Substitutions in a nanobody against a Haladaptatus VOC family protein

The target was a VOC family protein from unclassified Haladaptatus, possibly a single domain of it.

Target sequence: MIERLAFVTVYVEDQDDALDFYTNTLGFVPREDTEVAPGVRWVTVTPWAQTEVAIALEKPHDEFHGPETAARMRAQIGNATPWAYVVHDCRGTIEQLAEGNVTIRQQPAERLFGLEAVIEDLYGNPLVLVEPDEDEAE

Starting nanobody, numbered sequentially along the chain: QVQLQESGGGLVQAGGSLRLSCAASGYSLSKLNMGWYRQAPGKEREFVAAISLLNIPGYADSVKGRFTISRDNAKNTVYLQMNSLKPEDTAVYYCAANDGRENREFYWGQGTQVTVSS

Predicted complex (target, then binder):
Amino acid sequence: MIERLAFVTVYVEDQDDALDFYTNTLGFVPREDTEVAPGVRWVTVTPWAQTEVAIALEKPHDEFHGPETAARMRAQIGNATPWAYVVHDCRGTIEQLAEGNVTIRQQPAERLFGLEAVIEDLYGNPLVLVEPDEDEAE
Amino acid sequence: QVQLQESGGGLVQAGGSLRLSCAASGYSLSKLNMGWYRQAPGKEREFVAAISLLNIPGYADSVKGRFTISRDNAKNTVYLQMNSLKPEDTAVYYCAANDGRENREFYWGQGTQVTVSS
């Protein structure tokens, strides 16, 4: 039986640049940064409020992953599946992120569950930001 | 090395307010993501609120609408305004910081006690 989701992956070109963006620009918390093979790092971040599921910032390595697999991983950079993230204040968050030169793919818009916006990370990967209606925040 | 000093804790009756402060030294607050955690006796430390480098706040569901986090970079200080306090808010409150890429460490204050009586 599958018990729970442990982590999701975002493929990146440079793990230090990605860490900087996800932590300093988006406000994620750095969690793991361990060398699992020479020159190969396992790097994760989480939201401040959530520790159950990590975001792994993975860099493709030809020698570690194999050239064919690494090429498929690189092809996903900038084209990742969007995940949805809860924010306290969608309009205020988008305003601040835009001032920080983050690309806003979709301005805040009304949805059945609340407000939704879409931003891009440093590679153009989409992140969906959701402000739930107060009665759905639980 | 970042050092964090909390203040403003104390005893308050339910429905009351307190303002916690966290003064940072040894590093500029403008380069830190800042937050608050709390730990009640016999329980694990839990997230309360955080504010990013871009001044974007986030809150735990249990405090949303009652607590407000803010920062004053000129004073190198982060605040937690706590309104409509409840007995379940009783805990030691810890200031926390991380600089993301450069140090990758959480920096913790020593904590300040908040006690909310019925």

All structures and binding outcomes here were computed, with no experimental measurement behind them.

Design 1. The binder received p.Glu102Val and p.Phe106Leu in CDR3. Glu102 had no steady target contact, while Phe106 lay against target Val29 and Trp48. This binder was predicted to roughly match its parent, the starting design, which was kept. Leu106 held the same partners and Val102 met target Leu19 and Asp33, but binder Arg104 lost its salt bridge to Asp33 and moved away from the like-charged target Arg41. Gains and losses may have cancelled.

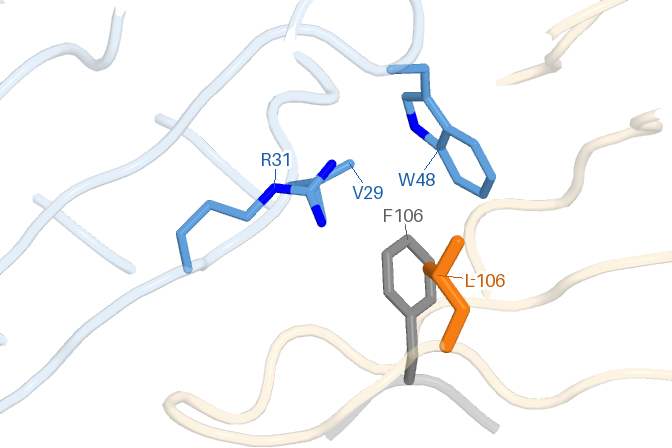
The p.Phe106Leu site beside target Val29, Arg31 and Trp48, with the old side chain gray, the new one orange and target residues blue. Throughout, dashed lines are the polar contacts of just the one model drawn; some don't hold up in repeat predictions, and the text doesn't count them.

Design 2. This combined p.Leu53Ile in CDR2 with p.Asp99Asn, p.Glu102Val and p.Glu105Asp in CDR3. Leu53 rested on target Asn24, Asp99 grazed it, and neither glutamate had a steady partner. The predicted effect on binding was favorable, and this design became the parent. Contacts at these positions were essentially unchanged and did not explain the gain. Shedding negative charge may have suited an acidic target, though no substitution was isolated.

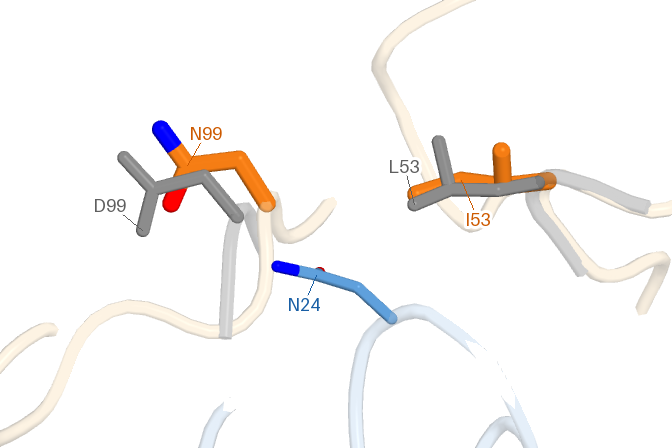
The p.Leu53Ile and p.Asp99Asn sites with target Asn24.

Design 3. Here p.Ser28Ala in CDR1 accompanied p.Phe106Leu. Ser28 had no steady contact, and Phe106 sat against target Val29 and Trp48. The variant's predicted affinity rose above the parent's, and both substitutions were carried forward. Ala28 stayed off the target and Leu106 kept the hydrophobic contacts. Elsewhere, binder Tyr37 gained a hydrogen bond to the Trp48 backbone, while binder Asn98 and Arg104 settled against target Pro30 and Asp33, respectively. The smaller leucine may have allowed closer seating, but it had brought no net gain in design 1, so the credit remained shared.

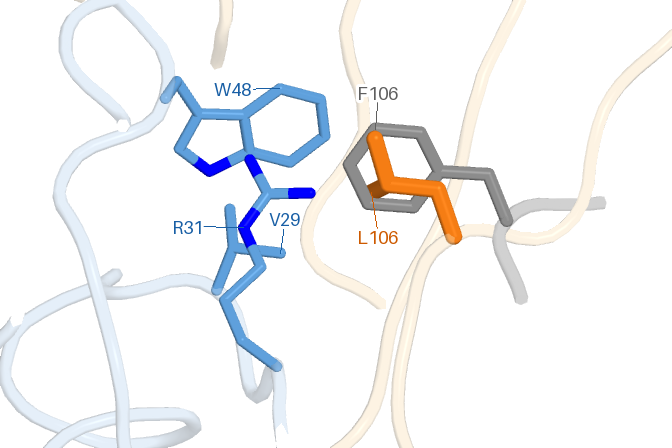
The p.Phe106Leu site with target Val29, Arg31 and Trp48.

Design 4. CDR3 received p.Asn103Ser and p.Arg104Asp. Asn103 brushed target Pro30, while Arg104 lay against target Asp33, forming a salt bridge and a hydrogen bond to its backbone. Modelled binding worsened sharply, and the parent stood. Neither new residue held a steady contact, and the pose shifted. Binder Asn99 and Gly100 lost their hydrogen bonds to target Asn24, and binder Arg101 left target Asp20. An acid near Asp33 was plausibly repelled, although the serine could have contributed.

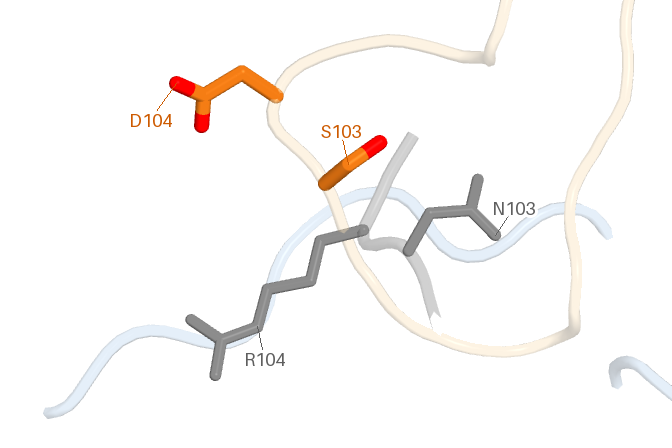
The p.Arg104Asp and p.Asn103Ser sites, with the old binder laid onto the new pose and no target residue near enough to draw.

Design 5. Next, p.Asn103Ser was paired with p.Arg104Glu, again replacing the light touch on target Pro30 and the salt bridge to target Asp33. The pair was predicted to be strongly detrimental and was not kept. Both new residues lacked steady contacts, and the same links to target Asn24 and Asp20 disappeared. New hydrogen bonds from binder Asn33 to Asn24 and from the binder Gly100 backbone to target Thr23 did not compensate, nor did binder Val102 meeting Asp33. Charge repulsion again fitted, with the serine still a possible cause.

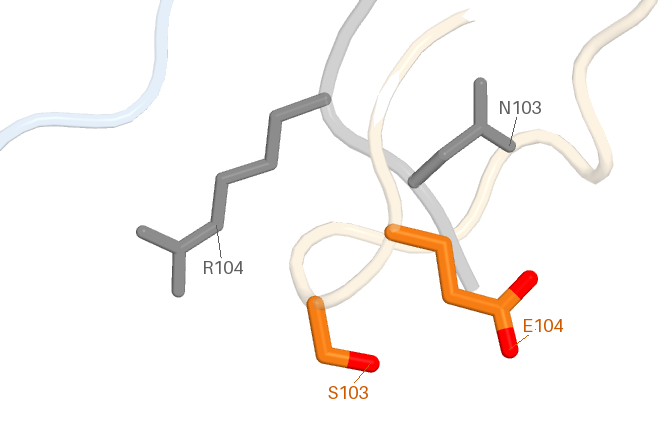
The p.Arg104Glu and p.Asn103Ser sites, with the old binder laid onto the new pose and no target residue near enough to draw.

Design 6. The substitutions were p.Gly35Lys in CDR1 and p.Ala50Ser in CDR2. Gly35 just reached target Trp48, and Ala50 packed against it. This binder was predicted to underperform the parent by a wide margin and was dropped. No reliable pose emerged, so new contacts could not be assigned. A long, charged lysine and a polar serine probably made the space around the tryptophan too crowded or too polar.

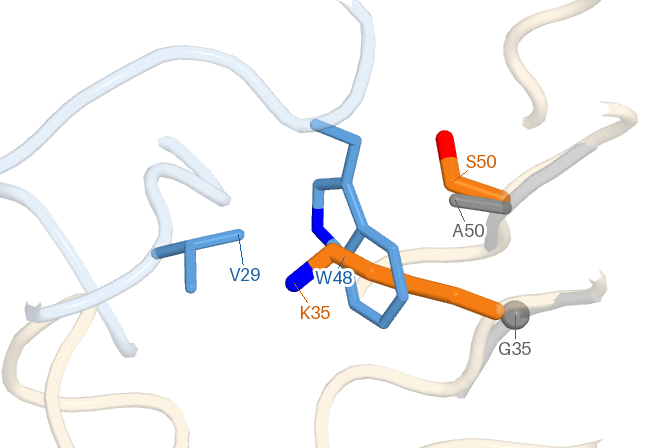
The p.Gly35Lys and p.Ala50Ser variant laid onto the earlier pose, with target Val29 and Trp48.

Design 7. This joined p.Leu54Tyr and p.Ile56Leu in CDR2 with p.Arg101Lys and p.Asp105Tyr in CDR3. Leu54 touched target Thr25 and Leu97, and Ile56 touched target Thr93, Gln96 and Leu97. Arg101 formed a salt bridge with target Asp20, while Asp105 formed one with target Arg31 and a main-chain hydrogen bond with target Pro30. The computed effect was strongly unfavorable, leaving the parent in place. The complex could not be modelled with confidence. Altered packing on the target's helices or disrupted charge pairing could each have been responsible.

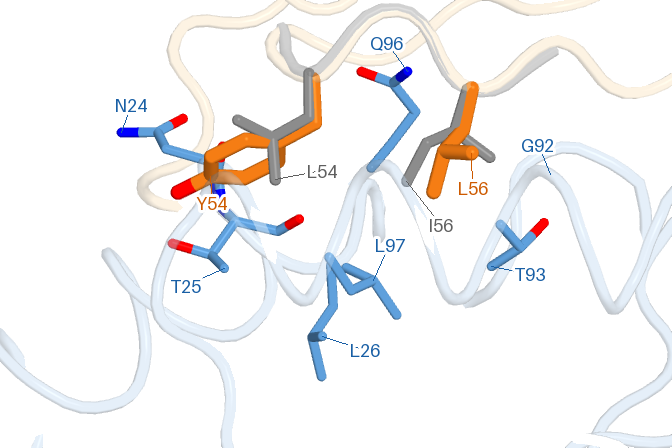
The p.Leu54Tyr and p.Ile56Leu sites laid onto the earlier pose, near target Thr25, Thr93, Gln96 and Leu97.

Design 8. The binder took p.Asn33His, p.Leu54Ile, p.Ile56Thr and p.Gly100Asp. Asn33 in CDR1 hydrogen-bonded to the target Thr23 backbone, Leu54 and Ile56 covered the helical patch around target Leu97, and the binder Gly100 backbone bonded to target Asn24. Predicted affinity sank far below the parent's, and nothing was retained. Without a dependable pose, the cause stayed uncertain. Threonine offered less hydrophobic surface, and aspartate may have strained the glycine turn or repelled nearby target acids.

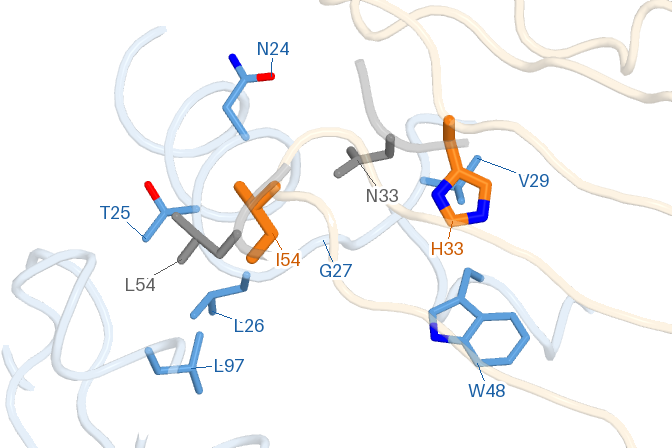
The p.Asn33His and p.Leu54Ile sites near target Asn24, Thr25, Trp48 and Leu97.

Design 9. CDR2 received p.Leu54Ser and p.Tyr59Ser. Leu54 lay against target Thr25 and Leu97, and Tyr59 against target His88. Binding, as computed, worsened greatly, and the parent was kept. The variant found no convincing placement on the target. Small, polar serines probably could not replace the surface buried by the aliphatic and aromatic side chains, though their separate costs were unknown.

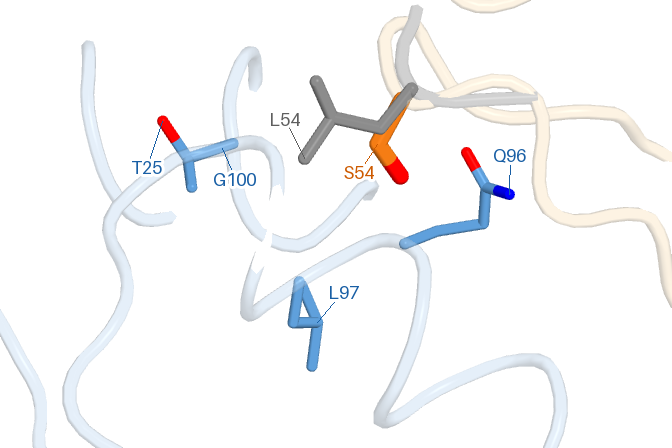
The p.Leu54Ser site laid onto the earlier pose, with target Thr25, Gln96 and Leu97.

Design 10. This carried p.Asn33Tyr, p.Met34Ile, p.Ile53Ser and p.Asp105Ile. Binder Asn33 bonded to the target Thr23 backbone, Met34 in CDR1 skimmed target Trp48, Ile53 rested on target Asn24, and Asp105 engaged target Pro30 and Arg31. The set was expected to be highly detrimental to binding and was discarded. No trustworthy pose was obtained. Tyrosine may have been too bulky for the asparagine's site, serine offered less packing, and isoleucine could not pair with the arginine.

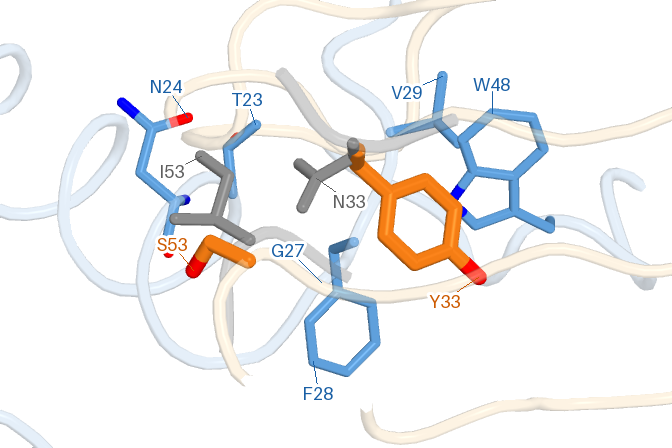
The p.Asn33Tyr and p.Ile53Ser sites laid onto the earlier pose, near target Thr23, Asn24 and Trp48.

Design 11. The substitutions were p.Asn33Thr, p.Arg104Tyr and p.Asp105Glu. Binder Asn33 bonded to the target Thr23 backbone, while Arg104 and Asp105 formed salt bridges with target Asp33 and Arg31, respectively. The binder was predicted to fall well short of the parent and was set aside. Its position on the target was unresolved. Glu105 had been present in the well-placed starting design, so suspicion fell more on the shorter threonine or the bulky tyrosine.

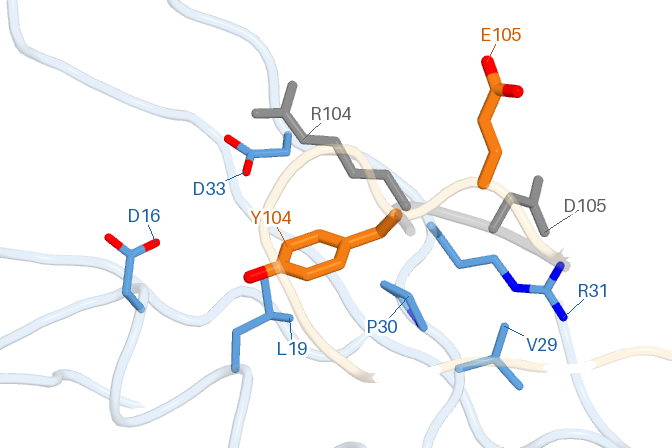
The p.Arg104Tyr and p.Asp105Glu sites near target Pro30, Arg31 and Asp33.

Design 12. Here p.Ile53Leu restored the starting residue alongside p.Gly100His. Ile53 touched target Asn24, and the binder Gly100 backbone hydrogen-bonded to that same residue. The modelled effect was markedly unfavorable, and the parent remained. Leu53 still touched Asn24. His100 spread over target Asp16, Leu19, Asp20 and Pro30, hydrogen-bonding to Asp20 and its backbone. However, the Asn24 bonds from binder positions 99 and 100 vanished, as did the salt bridge from binder Asp105 to target Arg31. The histidine probably displaced CDR3 at a cost its added contacts could not repay.

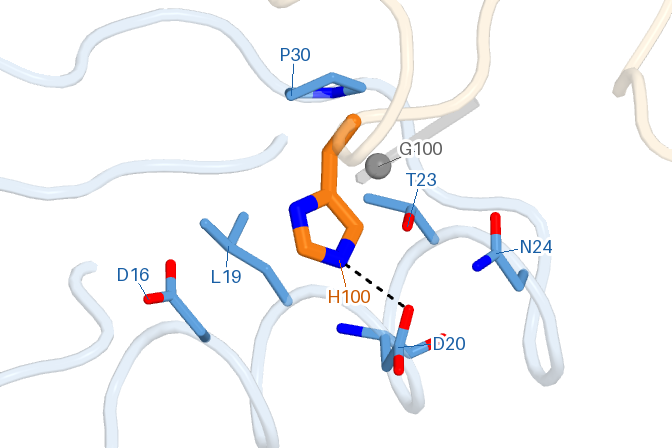
The p.Gly100His site with target Asp16, Leu19, Asp20, Asn24 and Pro30.

Design 13. CDR3 received p.Asn98His and p.Arg101Tyr. Asn98 sat against target Pro30, and Arg101 both packed and formed a salt bridge with target Asp20. The variant's computed affinity dropped far below the parent's, so it was not kept. His98 reached target Val29 and Trp48 as well as Pro30. Tyr101 still touched Asp20 but had no charge to pair with it, and binder Asp105 lost its bridge to target Arg31. The extra ring contacts apparently did not offset the lost electrostatics.

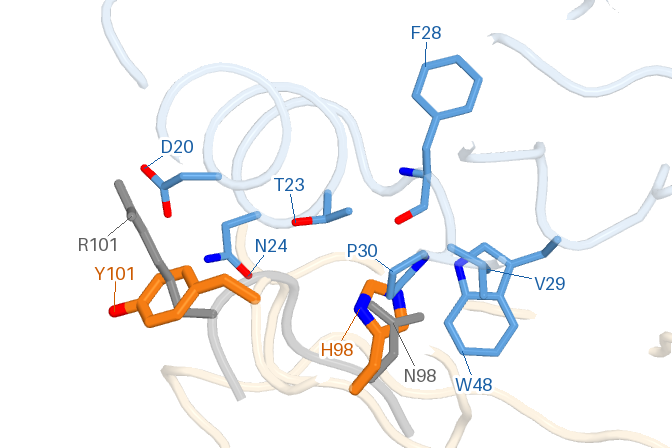
The p.Asn98His and p.Arg101Tyr sites near target Asp20, Val29, Pro30 and Trp48.

Design 14. This paired p.Asn33Lys with p.Leu54Pro. Binder Asn33 bonded to the target Thr23 backbone, and Leu54 lay against target Thr25 and Leu97. Predicted binding deteriorated severely, and the parent stood. No credible complex was produced. Lysine may have been too long for the asparagine's site, while proline could have bent CDR2 and removed the leucine's packing.

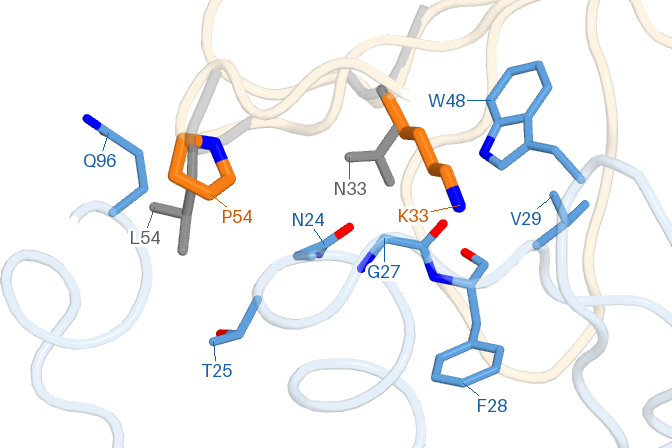
The p.Asn33Lys and p.Leu54Pro variant laid onto the earlier pose, near target Asn24, Thr25 and Trp48.

Design 15. The binder took p.Pro57Thr in CDR2 with p.Ala96Leu and p.Asn99His in CDR3. Pro57 grazed target His88, Ala96 packed against target Trp48, and Asn99 hydrogen-bonded to target Asn24. The combination was predicted to be very detrimental and was dropped. The pose was too uncertain to read. Leucine may have crowded the tryptophan, or histidine may have spoiled the fit at Asn24.

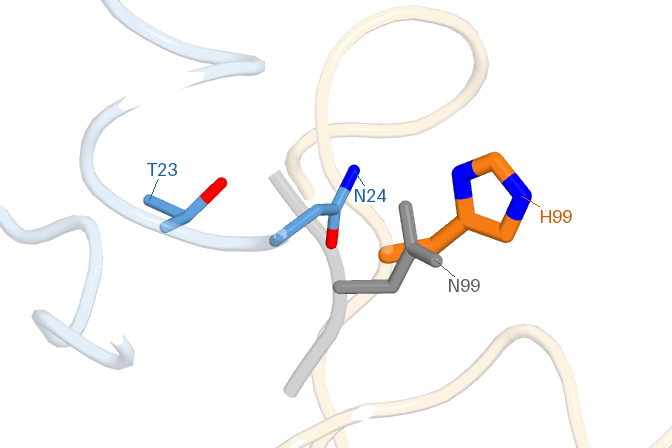
The p.Asn99His site with target Thr23 and Asn24.

Design 16. Here p.Leu54Tyr and p.Arg101Lys returned without the other substitutions of design 7. Leu54 touched target Thr25 and Leu97, and Arg101 paired with target Asp20. This binder was predicted to underperform the parent badly and was not kept. It too lacked a reliable pose, so this pair alone sufficed for the loss. Because lysine preserved the charge, the bulkier tyrosine seemed the likelier cause, although arginine's geometry could also have mattered.

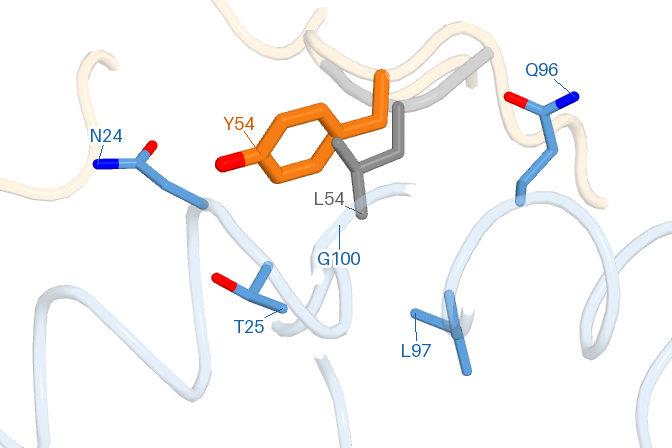
The p.Leu54Tyr site near target Asn24, Thr25, Gln96 and Leu97.

Design 17. This combined p.Ser52Thr and p.Pro57Leu in CDR2 with p.Arg104Pro. Ser52 and Pro57 lightly touched target Gly27 and His88, respectively, and Arg104 held its salt bridge to target Asp33. The predicted effect was favorable, and this design became the parent. Thr52 and Leu57 kept the light contacts, while Pro104 had no steady partner. Binder Asn33 switched its hydrogen bond from target Thr23 to Asn24, Asn99 now bonded Asn24 through its backbone, and binder Gly100 let go. Binder Val102 gained target Pro30. Proline may have stiffened CDR3 in a useful shape, but it was not isolated. The salt bridge was evidently dispensable here, suggesting that its loss alone did not explain designs 4 and 5.

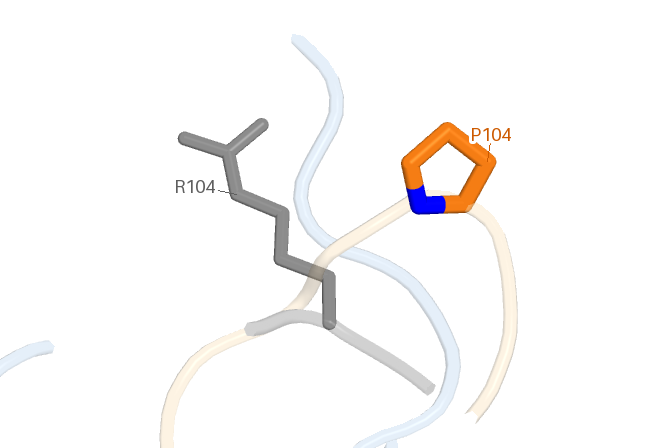
The p.Arg104Pro site, with the old binder laid onto the new pose and no target residue near enough to draw.

Design 18. The substitutions were p.Ile53Thr, p.Ala96Tyr and p.Leu106Ile. Ile53 rested on target Asn24, Ala96 now only skimmed target Trp48, and Leu106 lay against target Val29 and Trp48. Modelled affinity fell far below the parent's, and the variant was discarded. Thr53 hydrogen-bonded to the Asn24 backbone, Tyr96 occupied Val29 and Trp48, and Ile106 merely brushed target Pro30. The large tyrosine may have pushed residue 106 off its patch, although isoleucine's branching or the lost packing at 53 could also have hurt.

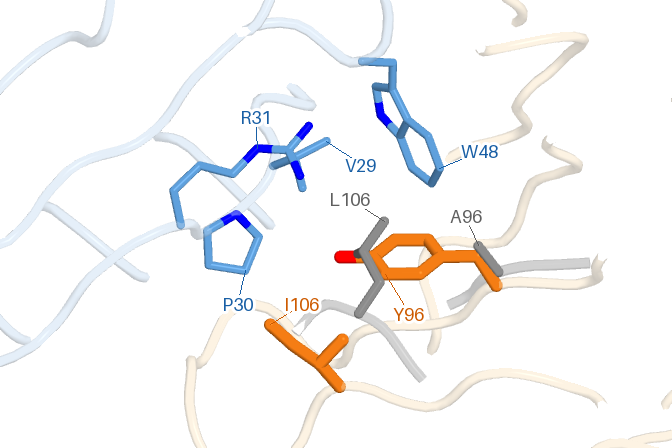
The p.Ala96Tyr and p.Leu106Ile sites with target Val29, Pro30, Arg31 and Trp48.

Design 17 was the best overall, with a confidently modelled interface and predicted binding far better than the start's. It carried p.Ser28Ala, p.Ser52Thr, p.Leu53Ile, p.Pro57Leu, p.Asp99Asn, p.Glu102Val, p.Arg104Pro, p.Glu105Asp and p.Phe106Leu.

Final sequence: QVQLQESGGGLVQAGGSLRLSCAASGYALSKLNMGWYRQAPGKEREFVAAITILNILGYADSVKGRFTISRDNAKNTVYLQMNSLKPEDTAVYYCAANNGRVNPDLYWGQGTQVTVSS

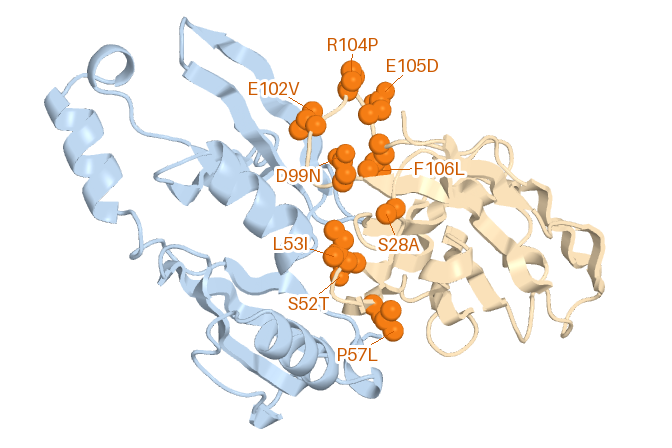
The whole final complex, with the target pale blue, the binder pale orange and side chains that differ from the start as orange spheres.

The predictions favored enclosing target Trp48 with the binder's framework aromatics Tyr37 and Phe47, the small Ala50, and Leu106, which also covered target Val29. On the target's helices, they favored aliphatic binder residues: Ile53 on Asn24, Leu54 on Thr25, and Ile56 on Thr93, Gln96 and Leu97. Binder Asn33 and the Asn99 backbone supplied hydrogen bonds to target Asn24, while binder Tyr59 and Lys64 met target His88. Binder Asn98 rested on target Pro30, and the neutral Val102 lay along the target strand from Pro30 to Asp33.

The predictions disfavored designs with larger side chains at binder positions 35, 96 or 100, acids at 104, or replacements for Asn33, Leu54 or Arg101. Those substitutions all came in combinations, so each warning is an inference. Overall, the modelled target preferred compact hydrophobic packing and a CDR3 with fewer acidic residues over added contacts from bulky rings.